The target is the C2 domain-containing protein from Candidatus Pacearchaeota, possibly one domain of a longer chain.

Target sequence: MRIIGIKFKKISAEKFKEEQKNIELKSNFTLKEVEKDNKISKLSVNPVYNFNFVYLIDYDDIASLVFEGSVYIEVEEDKVKEIEKNKNNVDNDLKKMILDFVLSKTYIESLHLEERLGLPFHIRPPQVTFQKSNDSKDKKDK

Starting binder: MSNSLTVYKRYELDGKVIISFRDEDGNVLARMRAKVDPEKVEELERVVLSNLVDAYEKLRELAKRDKEAGREYLREVFKGEDFYGLEPIPV

Predicted starting complex, target first:
């Protein structure tokens, strides 16, 4: 199986209020409908399936980011029956492949939206380092 | 099983992240602590979610009976991810 593309249907960011103490982020990834794409399948050697997804980053009652779209996957003929049978519980290896791709395609946009809305970025590490430049042993092992 | 996957993260001031896994009712099944490098924030979420795809059902089964069993299972699941400093912690 091979990912041949992604299309976004919705990219949304909403901020509901400004308080941002002790924020717990919820990340949710959901595969919705899985369906054969007849248009793209006519242009491909193998059948092409649309994996509809929603990726939600939820800042509790403060804000919400939503990425909704479709991942297009070329499916070898000997795998088509398995895909059609398991639309409601996609194989875990396939889930991971789709998830990894969606995360890679949404990372920069999520940071941009978080900055524009004044939300905490995914991480705020300690920002001040007072380090003299000559200590060659000052490493965390290993 | 479900085509849905959820993770909860709380960022702490010292650069650590508390990661929580919950069931469908919102009950905490397990927790991990991770050091988060700014250059690796994207990879942390991917690593956690990807391993959870395989691990969730067994984690849910174990942790509902015994939280320590769930914690030991997470230690096994994430033992290859020492690079992020992922450490299961008590619920």
């Amino acid at each position: 199986m091979r990912i041949i593309g992604i299309k976004f249907k919705k990219i949304s960011a909403e901020k509901f209020k400004e308080e941002q103490k002790n924020i717990e982020l919820k990340s949710n990834f959901t595969l919705k409908e899985v369906e054969k794409d007849n248009k793209i399948s006519k242009l491909s050697v193998n059948p092409v399936y649309n994996f509809n997804f929603v990726y939600l980053i939820d800042y509790d009652d403060i804000a919400s980011l939503v990425f909704e779209g479709s991942v297009y996957i070329e499916v070898e003929e000997d795998k088509v029956k398995e895909i059609e049978k398991n639309k409601n519980n996609v194989d875990n290896d396939l889930k991971k492949m789709i998830l990894d791709f969606v995360l890679s395609k949404t990372y920069i946009e999520s940071l941009h939206l978080e900055e524009r809305l004044g939300l905490p970025f995914h991480i705020r590490p300690p920002q001040v380092t007072f380090q003299k430049s000559n200590d060659s042993k000052d490493k965390k092992d290993k | 099983m479900s085509n849905s996957l959820t993770v909860y993260k709380r960022y702490e001031l010292d650069g650590k992240v508390i990661i929580s896994f919950r069931d469908e009712d919102g009950n905490v099944l397990a927790r991990m602590r991770a050091k988060v490098d700014p250059e690796k924030v994207e990879e942390l979420e991917r690593v956690v979610l990807s391993n959870l795809v395989d691990a969730y059902e067994k984690l849910r089964e174990l942790a509902k009976r015994d939280k320590e069993a769930g914690r030991e299972y997470l230690r096994e699941v994430f033992k290859g991810e020492d690079f992020y400093g992922l450490e299961p912690i008590p619920v």

Everything below, structures and rankings alike, comes from computer prediction; no binding has been measured in an assay.

The starting design is the first template, and the first variant is K9Y. Lys9 sits in the binder's first strand, where its backbone pairs with the backbone of the target's Leu25; its side chain has no listed contact. The variant scores below the template, so Lys9 stays. Tyr9 keeps the backbone pairing and packs against the target's Ser27, but elsewhere the binder's Asn3 loses a hydrogen bond to the backbone of Lys87, and Glu45 no longer packs on Leu103. Those losses may outweigh the small gain at Ser27.

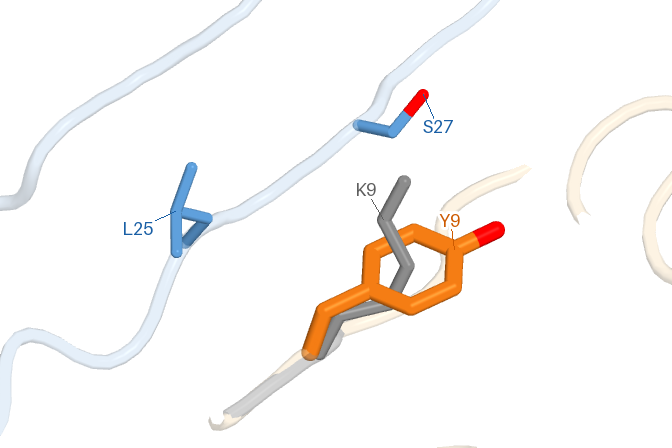
Close-up of K9Y, with the old side chain in gray, the new one in orange, and the target's Leu25 and Ser27 in blue. Each close-up shows one of several predicted models, with close polar atoms joined by dashes; only those that persist from model to model count as bonds in the text.

Next comes T6Y, in the same binder strand. Thr6 packs on the target's Lys26 and hydrogen-bonds to Asn28, so this small side chain does two jobs. The replacement is predicted to impair binding severely, and the template is unchanged. The model no longer places the binder with confidence, so there are no new contacts to read. Tyrosine also carries a hydroxyl, which makes its much greater size the likelier problem.

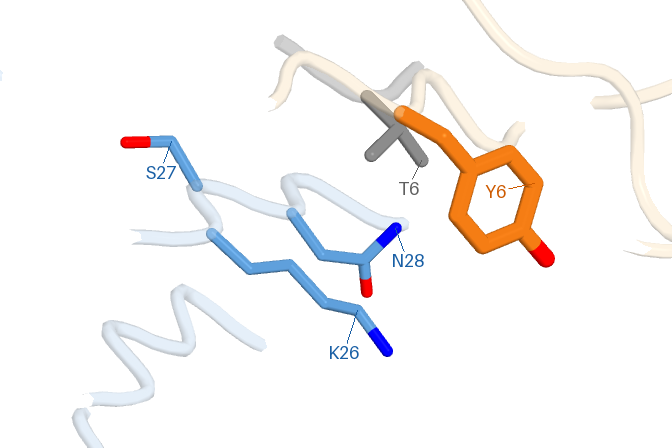
Close-up of T6Y, with the target's Lys26, Ser27 and Asn28.

The following variant combines V7H + L13W + V41W. In the template, Val7 pairs through its backbone with the target's Ser27, Leu13 lies in a loop without a steady target contact, and Val41, in the binder's first helix, packs on Ile123. Together the replacements make a much poorer predicted binder, and none is kept. Yet His7 retains its pairing, Trp13 still touches nothing steadily, and Trp41 reaches both Ile123 and Arg124. Pro38 and Glu42 even gain packing, on Arg124 and Ile123 respectively, while Ser50 loses its hydrogen bond to Asp100. The contacts don't account for so large a drop, nor do they show which replacement causes it.

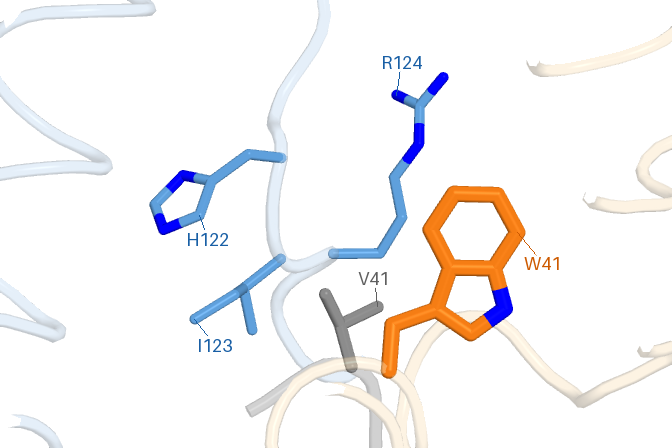
Close-up of V41W, with the target's His122, Ile123 and Arg124.

K9E returns to position 9, where the template still has Lys9 paired with Leu25 through the backbone. Here the side chain's charge flips from positive to negative. The replacement is predicted to be strongly deleterious, and Lys9 remains. No confident placement survives, so the new contacts are unknown. One possible reason is that a negative charge is unwelcome close to the target's Glu24.

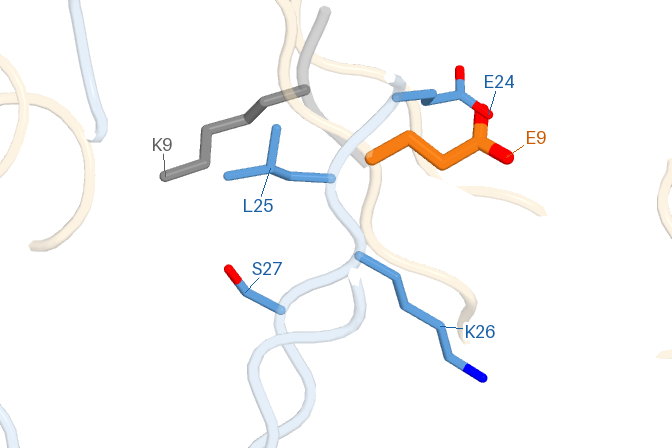
Close-up of K9E, laid onto the earlier design's pose, with the target's Glu24, Leu25, Lys26 and Ser27.

In L5V, a strand residue becomes smaller but stays nonpolar. Leu5 contacts the target through its backbone, pairing with Phe29 and hydrogen-bonding to Asn28. This variant is a better predicted binder, and Val5 enters the template. Both backbone interactions persist. Elsewhere, Tyr11 stops packing on Leu25 and Ser50 loses its hydrogen bond to Asp100, so the listed contacts don't explain the improvement.

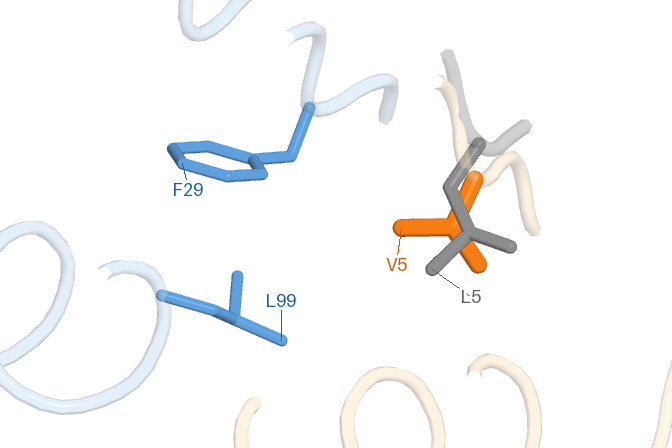
Close-up of L5V, with the target's Phe29 and Leu99.

N3T + S20H + V53H changes two strands and the helix at once. Asn3 pairs with Leu31 through its backbone, packs on Leu31 and Val90, and uses its side chain to hydrogen-bond to the backbone of Lys87, Asn88 and Val90. Ser20 only grazes Glu24, while Val53 packs on Asn92, Lys95 and Lys96. The combination scores far below the template and is dropped. The binder's placement becomes uncertain, which hides the new contacts. Threonine's shorter side chain lacks the amide of asparagine and may not replace its hydrogen bonds, but the two histidines could be just as responsible.

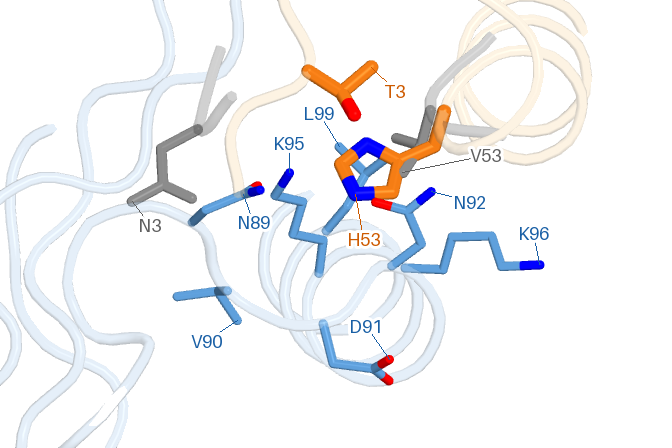
Close-up of N3T and V53H, laid onto the earlier design's pose, with target residues including Asn89, Val90, Asn92, Lys95 and Lys96.

With V41P, the helix position near the target's 122–126 loop changes again. In the current template Val41 packs on Arg124 and Pro125. The replacement is predicted to improve binding, and Pro41 is carried forward alongside Val5. Proline, also nonpolar, packs on Ile123 and Pro125. Around it, Val36 now packs on Arg124, Glu42 packs on Ile123, and Arg46 forms a salt bridge with Asp100. That added pairing of opposite charges may be part of the benefit.

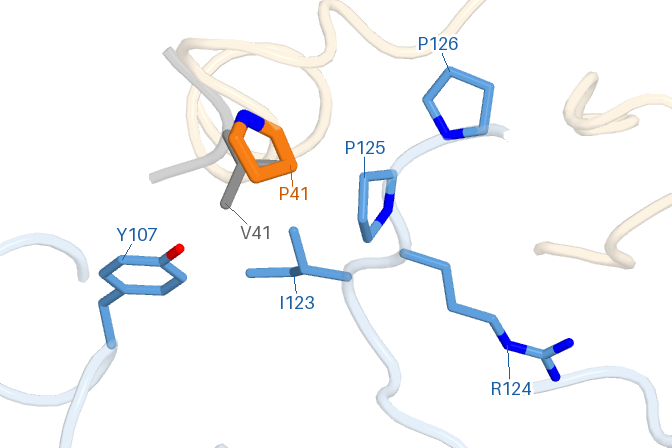
Close-up of V41P, with the target's Tyr107, Ile123, Arg124, Pro125 and Pro126.

S4I + E45A + S50K touches the strand once and the helix twice. Ser4 hydrogen-bonds to Asn28 and Thr30 and packs on Thr30; Glu45 hydrogen-bonds to Ser27 and Tyr55; Ser50 is only marginally in contact with Lys96, Leu99 and Asp100. Binding is predicted to be greatly impaired, and the template stands. Once more the model gives no trustworthy arrangement. Isoleucine and alanine cannot make the side-chain hydrogen bonds of the residues they replace, a plausible contribution, though the three effects cannot be separated.

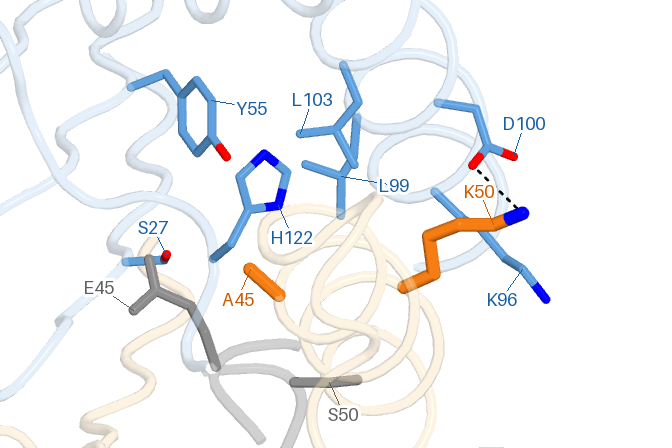
Close-up of E45A and S50K, with target residues including Ser27, Tyr55, Lys96, Asp100 and His122.

K9Y is now tried on the template carrying Val5 and Pro41. Here Lys9 has its backbone pairing with Leu25 and also a side-chain hydrogen bond to the backbone of His122. The variant again ranks as a poorer predicted binder, and lysine is retained. Tyr9 packs on Leu25 and Ser27 but gives up the bond to His122. Glu45 picks up a hydrogen bond to His122, while Val36 leaves Arg124. The lost Lys9 bond may matter here, but it cannot be the whole story, since K9Y also fell short on the starting design, where no such bond was listed.

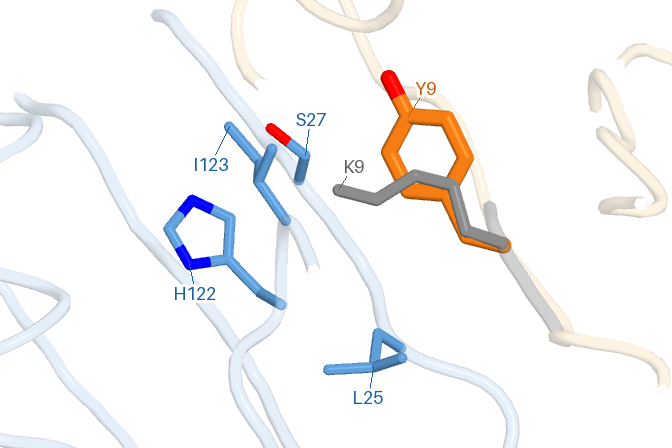
Close-up of K9Y on the updated template, with the target's Leu25, Ser27, His122 and Ile123.

S4F tests position 4 by itself. Ser4 still hydrogen-bonds to the target's Asn28 and Thr30 and packs on Thr30. The replacement is predicted to be deleterious and is not kept. Phe4 continues to pack on Thr30, but both hydrogen bonds disappear, as expected for a side chain with no polar group. Tyr11 gains packing on Pro125 and Pro126; Glu42 loses Ile123, and Asp54 stops packing on Lys96. The extra nonpolar surface apparently doesn't repay the lost polar contacts.

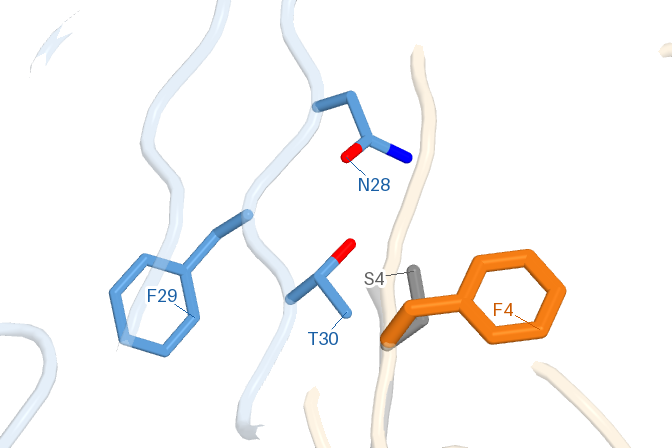
Close-up of S4F, with the target's Asn28, Phe29 and Thr30.

K9Y + E45L + L49M joins the strand replacement to two in the facing helix. Lys9 has the contacts just described, Glu45 hydrogen-bonds to Ser27 and Tyr55, and Leu49 packs on Leu99 and Leu103. This variant scores above the template, and all three replacements are carried forward. Tyr9 now packs on Leu25, Lys26, Ser27, His122 and Ile123 and hydrogen-bonds to Ser27. Leu45 packs on Ser27 and Ile123, and Met49 on Ser27 and Leu99. Arg10 also gains Glu24, while Pro41 and Glu42 leave Ile123. A likely reason is that removing the charge at position 45 gives the aromatic ring less polar surroundings. Since K9Y alone scores lower in both earlier tests, the gain belongs to the combination; E45L and L49M have not been tested singly.

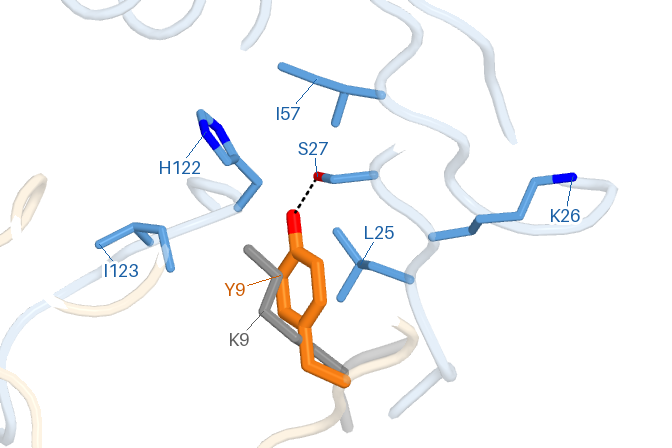
Close-up of K9Y in the combined variant, with target residues including Leu25, Lys26, Ser27, His122 and Ile123.

V5A trims position 5 further. Val5 has one listed interaction, the backbone pairing with Phe29. The replacement is predicted to be neutral, and Val5 stays. Ala5 preserves the pairing. Around it, Tyr11 gains Leu25, and Pro41 and Glu42 regain Ile123, whereas Arg10 loses Glu24, Val36 loses Arg124 and Leu45 loses Ile123. Because this position meets the target through its backbone, the smaller side chain probably costs little.

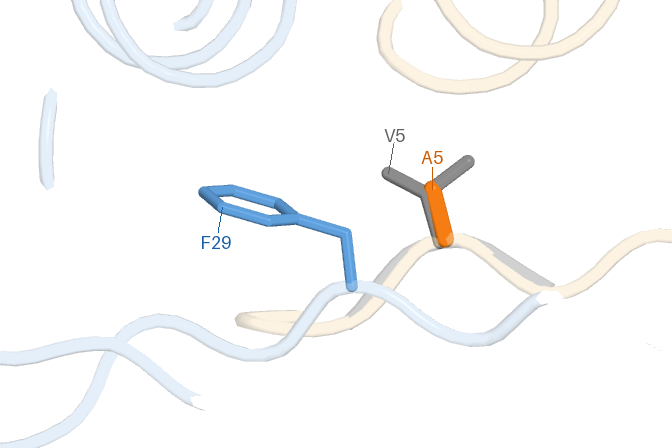
Close-up of V5A, with the target's Phe29.

Y8I exchanges an aromatic strand residue for an aliphatic one. Tyr8 packs on the target's Glu24 and Lys26. The variant is a poorer predicted binder, so Tyr8 remains. Ile8 still packs on both residues, but Arg10 loses Glu24 and Val36 loses Arg124 and Pro125, against gains of Leu25 by Tyr11 and Ile123 by Glu42. An aromatic ring can interact favorably with a positive charge such as that of Lys26, and isoleucine cannot offer this.

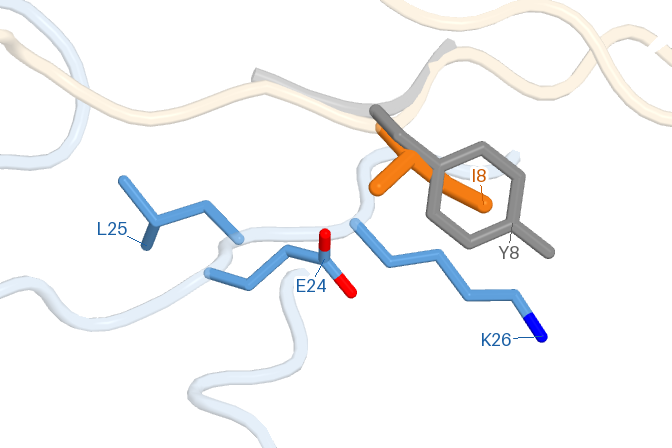
Close-up of Y8I, with the target's Glu24, Leu25 and Lys26.

M1G + Y9F + V53I spans the loop at the start of the chain, the strand and the helix. Met1 has no steady target contact, Tyr9 has the broad packing and the Ser27 hydrogen bond described above, and Val53 packs on Asn92, Lys95 and Lys96. The set is predicted to impair binding, and the template keeps all three original residues. Gly1 makes only slight contact with Asn89 and Lys95. Ile53 adds Leu99 to its packing, but Phe9 retains just Leu25 and His122 beyond its backbone pairing. Without a hydroxyl, phenylalanine cannot make the Ser27 hydrogen bond, a likely but unisolated cause.

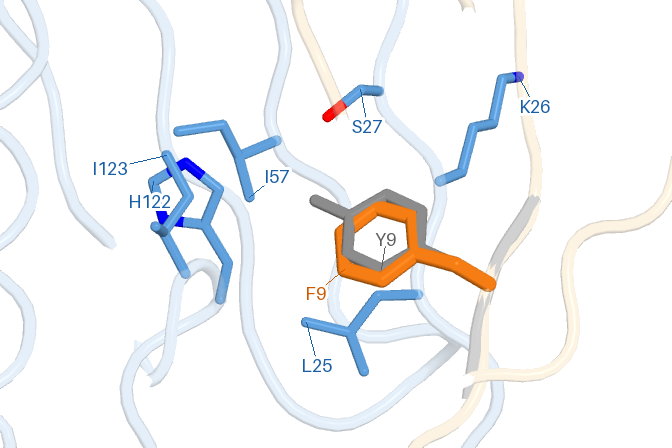
Close-up of Y9F, with target residues including Leu25, Lys26, Ser27, His122 and Ile123.

R22K swaps one positive side chain for another in the binder's second strand. Arg22 forms a salt bridge with the target's Glu24. The replacement makes no appreciable difference to predicted binding, and the template keeps Arg22. Lys22 forms the same salt bridge, which suggests that the positive charge matters more here than the exact group carrying it.

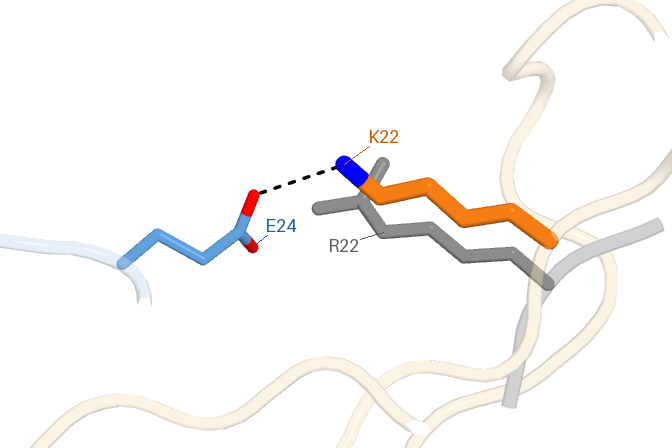
Close-up of R22K, with the target's Glu24.

V7L enlarges a nonpolar strand residue whose listed contact is the backbone pairing with Ser27. It too is predicted to be neutral, and Val7 stays in place. Leu7 keeps the pairing, although Tyr9 loses its packing on Lys26 and Leu45 its packing on Ser27. The unchanged backbone contact fits the modest consequence.

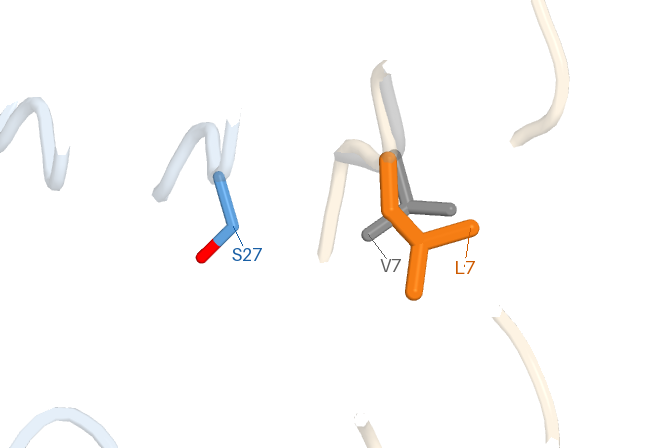
Close-up of V7L, with the target's Ser27.

Y9E puts a negative charge where the template has Tyr9, with its packing on Leu25, Lys26, Ser27, His122 and Ile123 and its hydrogen bond to Ser27. The variant scores below the template and is not adopted. Glu9 keeps only the backbone pairing with Leu25. Glu42 gains Ile123, but Arg10 loses Glu24 and Val36 loses Pro125. A charged, non-aromatic side chain is a poor substitute for tyrosine's broad packing.

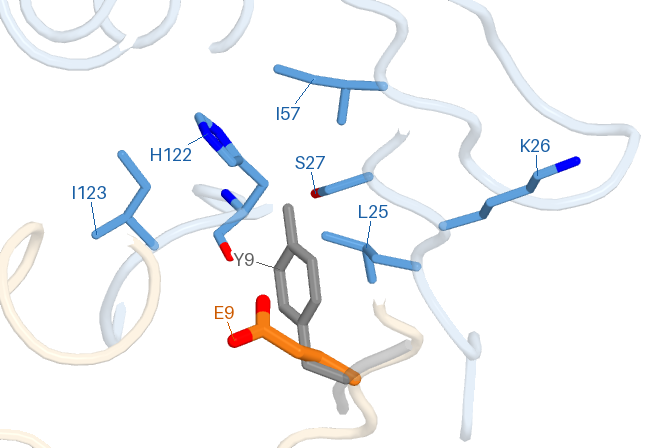
Close-up of Y9E, with target residues including Leu25, Lys26, Ser27, His122 and Ile123.

The best design overall is therefore the template carrying L5V + V41P + K9Y + E45L + L49M, which is predicted to bind far better than the starting design.

Final binder: MSNSVTVYYRYELDGKVIISFRDEDGNVLARMRAKVDPEKPEELLRVVMSNLVDAYEKLRELAKRDKEAGREYLREVFKGEDFYGLEPIPV

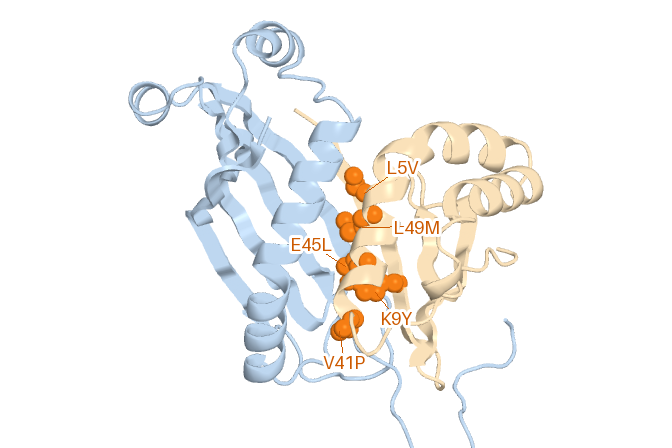
The whole final complex, with the target in pale blue, the binder in pale orange, and the side chains that differ from the start as orange spheres.

The predictions favor a binder that lays its first strand along the target's 25–31 strand, with the backbones of residues 3, 5, 7 and 9 pairing with Leu31, Phe29, Ser27 and Leu25. Positions 5 and 7 tolerate some change in nonpolar size: valine and alanine score alike at 5, as do valine and leucine at 7. Position 4 favors small, polar serine over phenylalanine, and position 6 favors threonine over bulky tyrosine. Tyrosine suits position 8, beside Glu24 and Lys26, better than isoleucine does.

Position 9 depends on its neighbors. Tyrosine is favored alongside Leu45 and Met49 but not with the original Glu45 and Leu49, and glutamate is disfavored in both settings. At 22, either positive side chain serves to pair with Glu24. Proline is favored over valine at 41, near the target's 122–126 loop.

On the helix, the final model has Arg46 pairing with Asp100, Val53 packing on Asn92, Lys95 and Lys96, and Asp54 pairing with Lys96. Neither Arg46 nor Asp54 has been varied, so their importance rests on contacts alone. The poor results for changes at 3, 50 and 53 come only from combinations; they advise caution there without proving that any single replacement is harmful. Above all, the predictions warn against bulk at position 6, negative charge at 9, and giving up the polar contacts at 4 for nonpolar surface.